# Mutations at the interface of a nanobody designed against Cmr5

The binder covered a mostly helical surface of its target, the CRISPR type III-B/RAMP module-associated protein Cmr5 from a Candidatus Bathyarchaeota archaeon. This surface combined a cluster of aromatic side chains, a helical stretch rich in alanine and glycine, and several charged residues. The binder was a 122-residue nanobody (VHH), and both chains were numbered sequentially, without an antibody numbering scheme. All structures and changes in binding were computed, and none was checked by experiment.

Target sequence: MEALNYPKILVEKFYRLAFNRNFAEAERLLGRIKNRLPKGDWGKGFLAALEGVLAACRTRDDKYVFVNKLPNDKKQLLKAAKDFRLRKESQVSSDFDKGFFTAWEYLAKIMAEGKVKRPS

Starting binder sequence: QVQLAESGGGLVQAGGSLRLSCAASGRTDSILLMGWFRQAPGKERDFVAGINVGNGITYYADSVKGRFTITRDNYKNTLYLQMDSLKPEDTAVYYCKGLINLGGFSSINFVWGQGTLVTVSS

Folding the sequences together gives this model.
């Protein structure tokens, strides 16, 4: 299994904009990210994860509670990143799921590095 | 603690239509994403369509875009796949899948239904 490329610098900026509630700029950046993703199911899954995070940041709907429960602890964030990596590498994971969990793995990693903070 | 139950499979002629249903029960407020996957004989399980539960945005495999429509009834917690202009190549077991958040990153899991067979005859 090979890792597919995605624009890490743009995705980090997207997460930062979304968590800081700069939704208009986050949405514009998402369009640029979309154009740099692989076209198939992996890219669709990756994009679905980013769109889900943006929606969670915009809405106060408790159904998207995972954003409000994101850990601030570096150890828990690194454990989450490892869990997402293992899921995307599973033999039963579709390309859509692999893209989806790659976006989540990256979020957990950059939060653990202190580059993005949980929304207040 | 989410259960998924598919229904609506069957035999249909090419060019015909079929609607699949996936009833979700249990802790359905924990579902982040729902979707349909299919497995044709001798092939791997492939993505068909997905819906983001929170914002309603939909995603389709290129092979079904324009022919299949994914929808969700929030009141019934039921996912649908309307399949129009069916082709023999659509013959497969169709699976409902849910991505579940049970309590933060470390509690994210997939749940699968049992599958429902769709056969498209020429």
């Amino acid at each position: 299994m090979e890792a597919l490329n995605y624009p890490k610098i743009l995705v980090e900026k997207f997460y930062r904009l979304a968590f800081n509630r700069n939704f208009a700029e986050a949405e514009r950046l998402l369009g640029r990210i979309k154009n740099r993703l692989p076209k198939g199911d992996w890219g669709k899954g990756f994009l679905a994860a980013l769109e889900g995070v943006l929606a969670a940041c915009r809405t106060r709907d408790d159904k998207y509670v995972f954003v409000n429960k994101l850990p601030n602890d570096k150890k828990q964030l690194l454990k989450a990143a490892k869990d997402f990596r293992l899921r995307k590498e599973s033999q039963v994971s579709s390309d859509f799921d692999k893209g989806f969990f790659t976006a989540w793995e990256y979020l957990a990693k950059i939060m653990a590095e202190g580059k993005v903070k949980r929304p207040s | 603690q989410v259960q998924l139950a598919e229904s609506g499979g069957g035999l249909v002629q090419a060019g015909g239509s079929l609607r699949l249903s996936c009833a979700a029960s249990g802790r359905t407020d924990s579902i982040l994403l729902m979707g349909w996957f299919r497995q044709a004989p001798g092939k791997e399980r492939d993505f068909v369509a997905g819906i983001n539960v929170g914002n309603g945005i939909t995603y389709y495999a290129d092979s079904v875009k324009g022919r299949f429509t994914i929808t969700r009834d929030n009141y019934k917690n039921t996912l649908y796949l309307q399949m129009d202009s069916l082709k023999p190549e659509d013959t497969a077991v169709y699976y409902c899948k849910g991505l579940i958040n049970l309590g933060g990153f470390s509690s994210i899991n997939f749940v699968w239904g049992q599958g429902t067979l769709v056969t498209v005859s020429s």

Design 1. N55L, F105I and F110H in the binder gave a likely poorer binder than the starting design. Originally, binder N55 in CDR2 hydrogen-bonded to the backbone of target E51. In CDR3, F105 lay in a hydrophobic patch that included target L70, F84 and W104, and F110 rested on target D97 and F101. The mutant could not be placed reliably, so its contacts were unknown and no single mutation could be blamed.

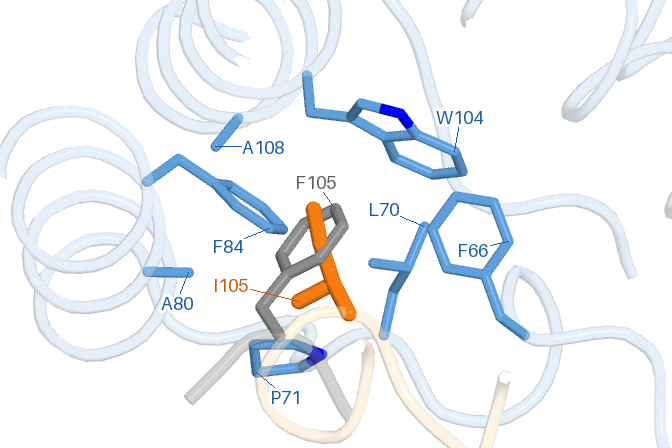
Binder mutation F105I, with the old side chain in gray, the new one in orange, and target residues including L70, F84 and W104 in blue. Throughout, dashed lines are the polar contacts of just the one model drawn; the text counts only contacts that most of the models share.

Design 2. G54L was evaluated for its effect on binding, and the prediction was favorable. The glycine in CDR2 had made no persistent contact, whereas leucine packed against target A55 and A56. Binder L99 also gained contact with target W104. The small alanines probably left room for a larger nonpolar side chain to bury surface against the helix. This became the best design so far.

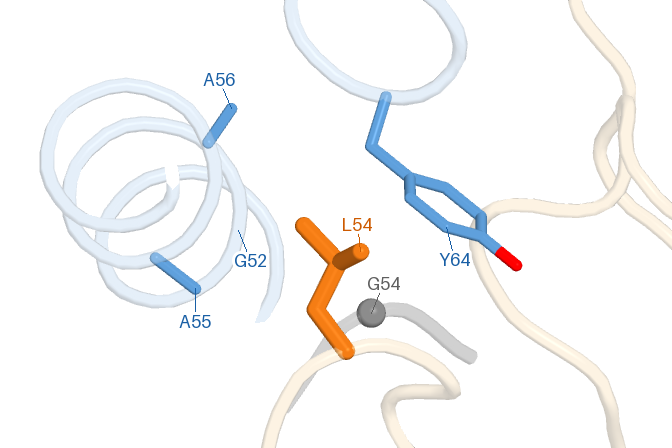
Binder mutation G54L beside target G52, A55, A56 and Y64.

Design 3. For binding to the target, D29F, Y59G, K97R and N109D together were predicted to be very harmful. Binder Y59 had packed against target A48, E51 and F96 and hydrogen-bonded to that glutamate, while binder K97 formed a salt bridge with target D97. Binder D29 and N109 had only grazed the target. No dependable pose emerged, leaving removal of the tyrosine side chain a plausible but unproven cause.

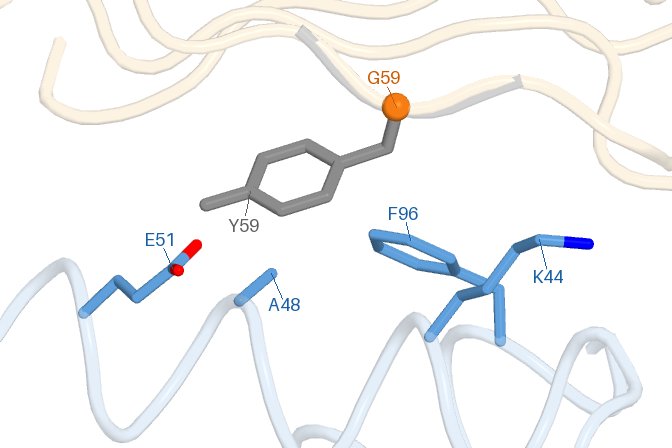
Binder mutation Y59G, overlaid on the earlier design's pose, with target K44, A48, E51 and F96.

Design 4. N52Q, L54R, Y59W and G103A gave a likely much poorer binder than the best design so far. The set replaced the leucine on target A55 and A56 with a charged residue, and the tyrosine bonded to target E51 with a bulkier ring. Binder N52 and G103 had made only marginal contact. Crowding along CDR2 was possible, but the mutant's position was too uncertain to show it.

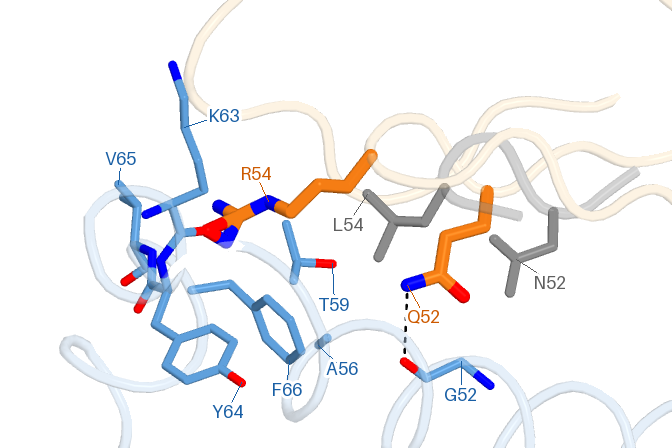
Binder mutations L54R and N52Q with target residues including G52, A56, T59 and Y64.

Design 5. I100V was evaluated, and the predicted effect was neutral. Neither side chain at this CDR3 position held a steady contact, which probably explained the tolerance. Nearby, binder F105 gained contact with target W104 and L107, while binder L99 lost target W104. The mutation was not carried forward from this design.

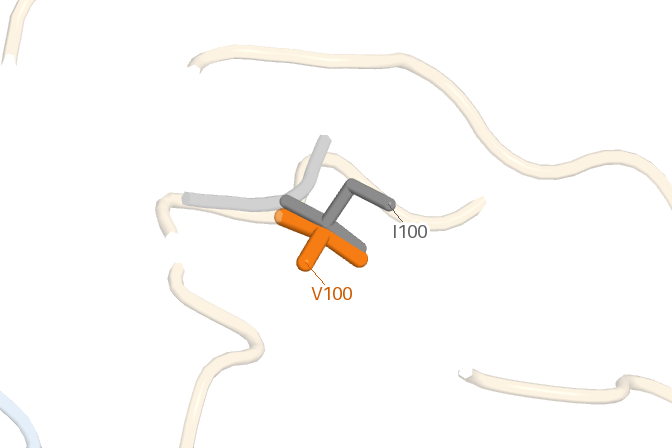
Binder mutation I100V, with no target residue near enough to be shown.

Design 6. L33T, N55D and G103Y were predicted to harm binding severely. Binder T33 still touched target F100 and binder D55 still touched target A55, while binder Y103 lost the glycine's faint contact with target K69. These small shifts did not explain so large a loss. A carboxylate placed near target E51 may have been repelled, although N55D was not tested alone.

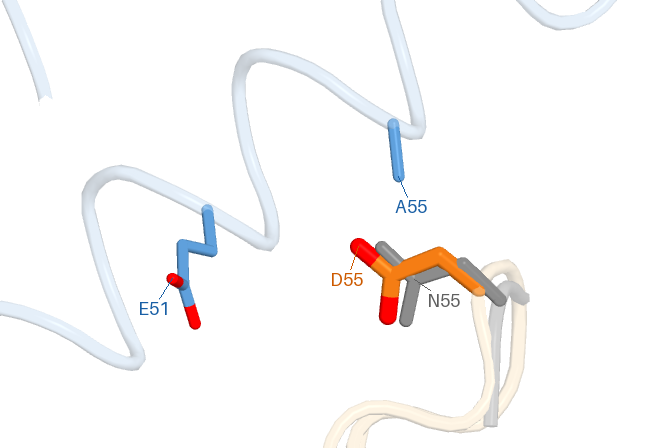
Binder mutation N55D beside target E51 and A55.

Design 7. D29S, L99Y and N109D gave a likely much better binder than the best design so far. Binder L99 had lain against target F100 and W104, whereas the tyrosine packed against target F96 and F100 and hydrogen-bonded to target D97. Binder D109 turned a glancing contact with target R87 into a salt bridge. At binder position 29, a slight touch on target Y64 gave way to contact with target K63. Aromatic packing and charge pairing both plausibly helped, but their shares could not be separated. All three mutations were carried forward with G54L.

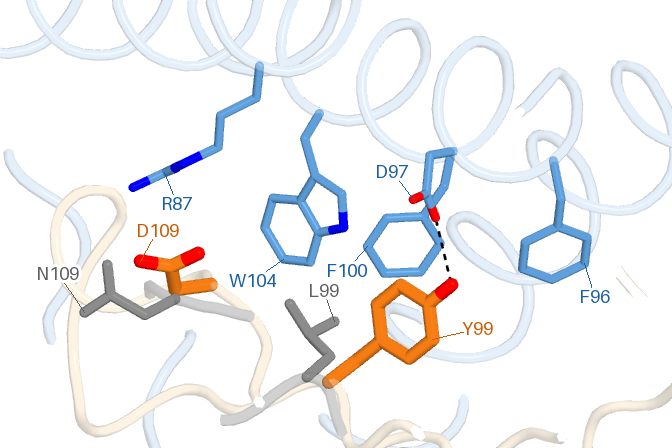
Binder mutations L99Y and N109D with target R87, F96, D97, F100 and W104.

Design 8. L32V, Y99W and I108T were evaluated together, and the prediction was unfavorable. Each new side chain kept its predecessor's partners, and binder T108 added a backbone hydrogen bond to target R87. However, binder D109 lost its salt bridge to that arginine, and binder Y59 lost contact with target L47. These losses may have contributed, as may setting a polar threonine against target F84 and W104.

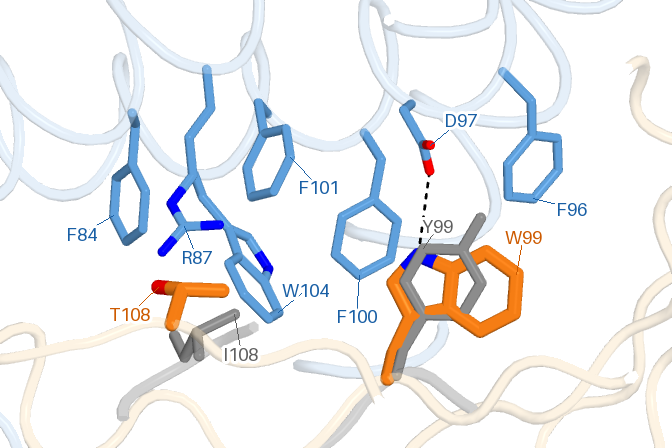
Binder mutations Y99W and I108T with target residues including F84, R87, D97, F100 and W104.

Design 9. For binding to the target, F105M was predicted to be inconsequential. The phenylalanine had covered a broad hydrophobic patch including target L70, P71, F84 and W104, whereas methionine contacted only target Q76. Binder I108 meanwhile gained contact with target F100 and F101, which may have compensated.

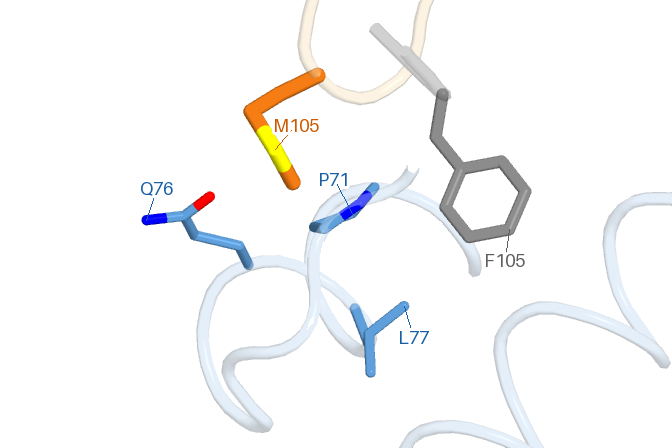
Binder mutation F105M, with the old binder overlaid on the new pose, beside target P71, Q76 and L77.

Design 10. F105L gave a binder likely on par with the best design so far. Leucine also gave up the hydrophobic patch for target Q76, and binder I108 again picked up target F100 and F101. The two substitutions suggested that the phenylalanine was dispensable despite its extensive contacts. Design 7 remained the best design so far.

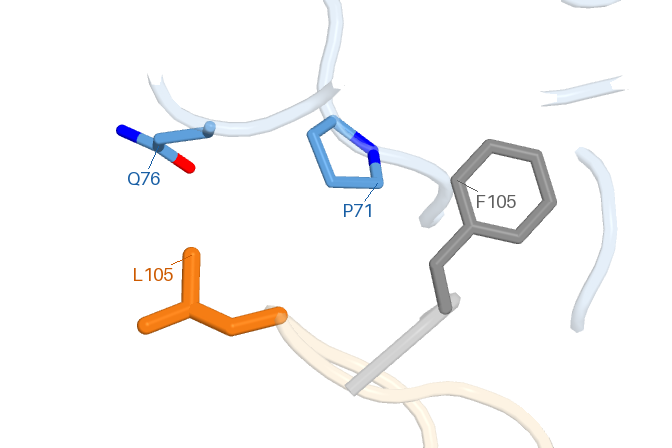
Binder mutation F105L, with the old binder overlaid on the new pose, beside target P71 and Q76.

Design 11. N52G, Y99F, I100V and F105T were evaluated together, and the prediction was favorable. Binder F99 lacked the tyrosine's hydrogen bond but packed against target D97 and F101 as well as F96 and F100. Binder T105 left the hydrophobic patch and only brushed target F66 and K69, while binder G52 and V100 made no lasting contact. Binder N55 recovered its hydrogen bond to the backbone of target E51 and its contact with target A55. Better seating of the ring and of CDR2 may have produced the gain, though no one mutation could be credited. All four were carried forward.

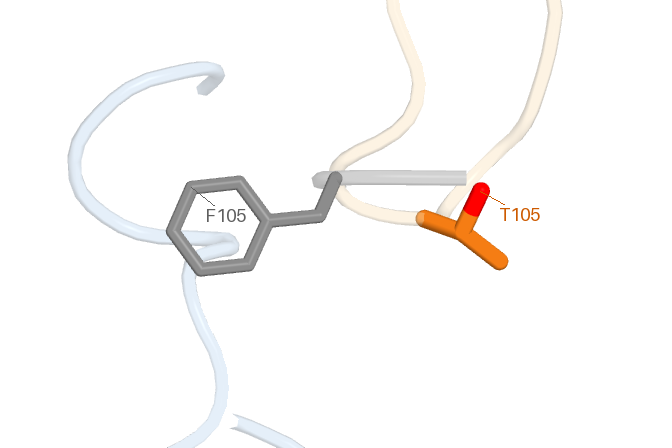
Binder mutation F105T, with the old binder overlaid on the new pose and no target residue near enough to be shown.

Design 12. N55Y was predicted to be very harmful to binding. Tyrosine kept contact with target A55 and reached target R58, but the hydrogen bond to the backbone of target E51 disappeared. A compact, neutral amide seemed to suit this spot against the helix, consistent with the poorer predictions for the sets containing N55L and N55D.

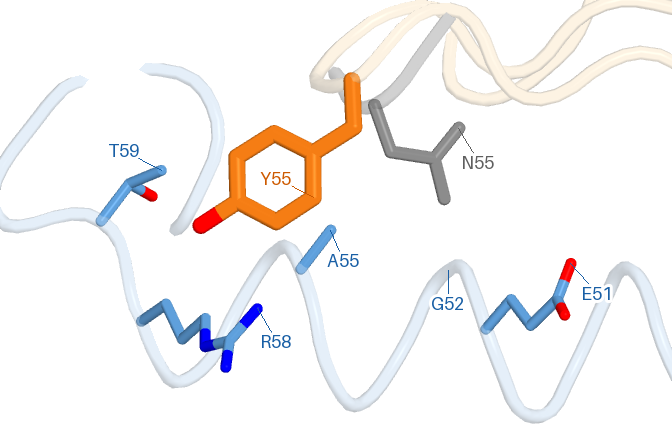
Binder mutation N55Y with target E51, G52, A55, R58 and T59.

Design 13. Y59W gave a likely much poorer binder than the best design so far. Tryptophan still lay against target A48 and E51 and added K44, but it lost contact with target L47 and the hydrogen bond to target E51. A new hydrogen bond from binder S106 to target R87 did not make up the difference. The larger indole apparently could not reproduce tyrosine's combination of ring fit and hydroxyl placement.

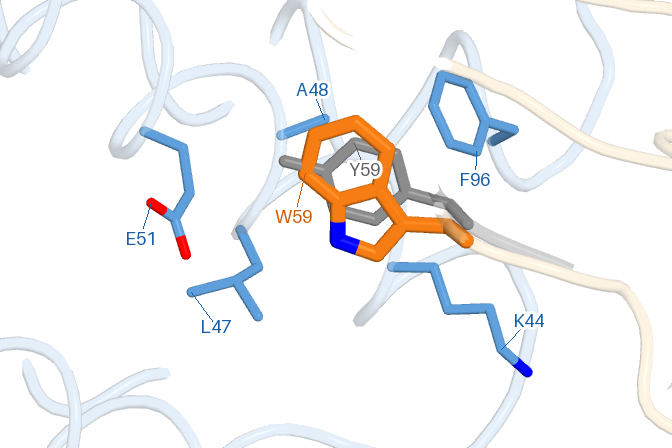
Binder mutation Y59W with target K44, L47, A48, E51 and F96.

Design 14. K97I was evaluated, and the prediction was strongly unfavorable. The lysine had formed a salt bridge with target D97, which a short, nonpolar isoleucine cannot do, and the mutant had no reliable modelled pose. Because this was the only mutation, the charge pair appeared to be an important anchor.

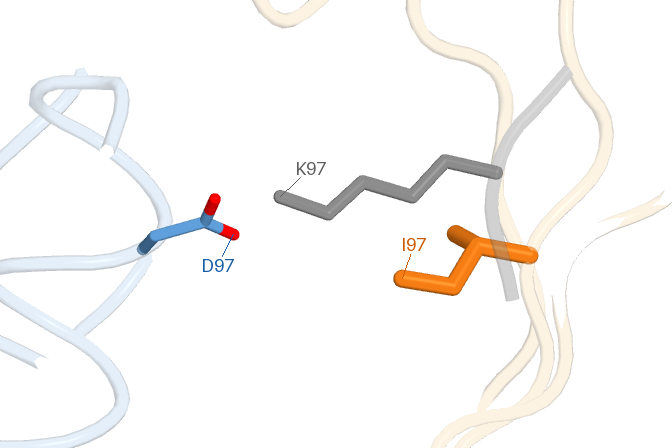
Binder mutation K97I beside target D97.

Design 15. For binding to the target, L32M, Y59Q and N101I were predicted to be harmful. Binder Q59 kept a hydrogen bond to target E51 but traded the ring's packing against target L47, A48 and E51 for contact with K44. Binder residue 32 shifted from target F66 to F100 and W104, while binder residue 101 stayed on target F66. The hydrogen bond alone may have been insufficient at binder position 59, although the accompanying mutations left this uncertain.

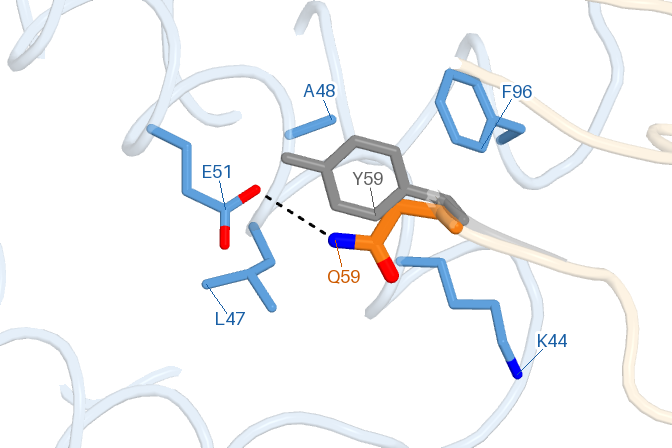
Binder mutation Y59Q with target K44, L47, A48, E51 and F96.

Design 16. S29N, I57P, F99I and S106A gave a likely much poorer binder than the best design so far. Of the phenylalanine's partners, binder I99 retained only target F100. Binder P57 still touched target E51, but binder N55 lost its hydrogen bond to that residue and binder Y59 lost its packing against it. Binder N29 grazed target K63, and binder A106 settled on target F66. Loss of the aromatic ring and distortion of CDR2 by proline were both plausible causes.

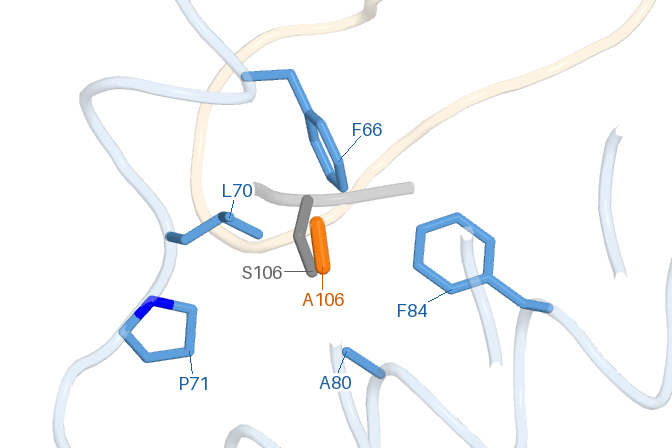
Binder mutation S106A with target F66, L70, P71, A80 and F84.

Design 11 was the best overall. It carried D29S, N52G, G54L, L99F, I100V, F105T and N109D, had a confidently modelled interface, and was predicted to bind far better than the starting design.

Final binder sequence: QVQLAESGGGLVQAGGSLRLSCAASGRTSSILLMGWFRQAPGKERDFVAGIGVLNGITYYADSVKGRFTITRDNYKNTLYLQMDSLKPEDTAVYYCKGFVNLGGTSSIDFVWGQGTLVTVSS

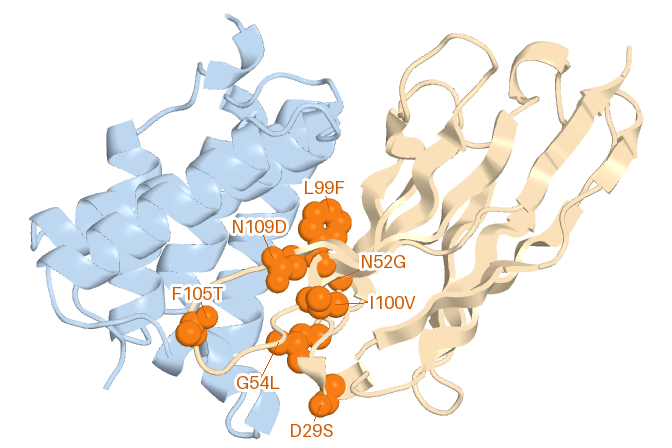
The final complex, with the target in pale blue, the binder in pale orange, and side chains that differ from the start as orange spheres.

Against this target, the predictions favored a binder with lysine at 97 to pair with target D97, tyrosine at 59 to pack against and hydrogen-bond to target E51, and asparagine at 55 to reach that glutamate's backbone. They also favored leucine at binder position 54, over target A55 and A56. Single mutations supported each of these choices. Combined mutations pointed, less firmly, to phenylalanine or tyrosine at binder position 99 against target F96 and F100, aspartate at binder position 109 opposite target R87, and a nonpolar isoleucine at binder position 108 in the target's aromatic cluster. Binder positions 100 and 105 tolerated smaller side chains. The predictions argued against removing the charge at binder position 97, enlarging binder residues 55 or 59, and, more tentatively, giving up the rings at binder positions 59 or 99.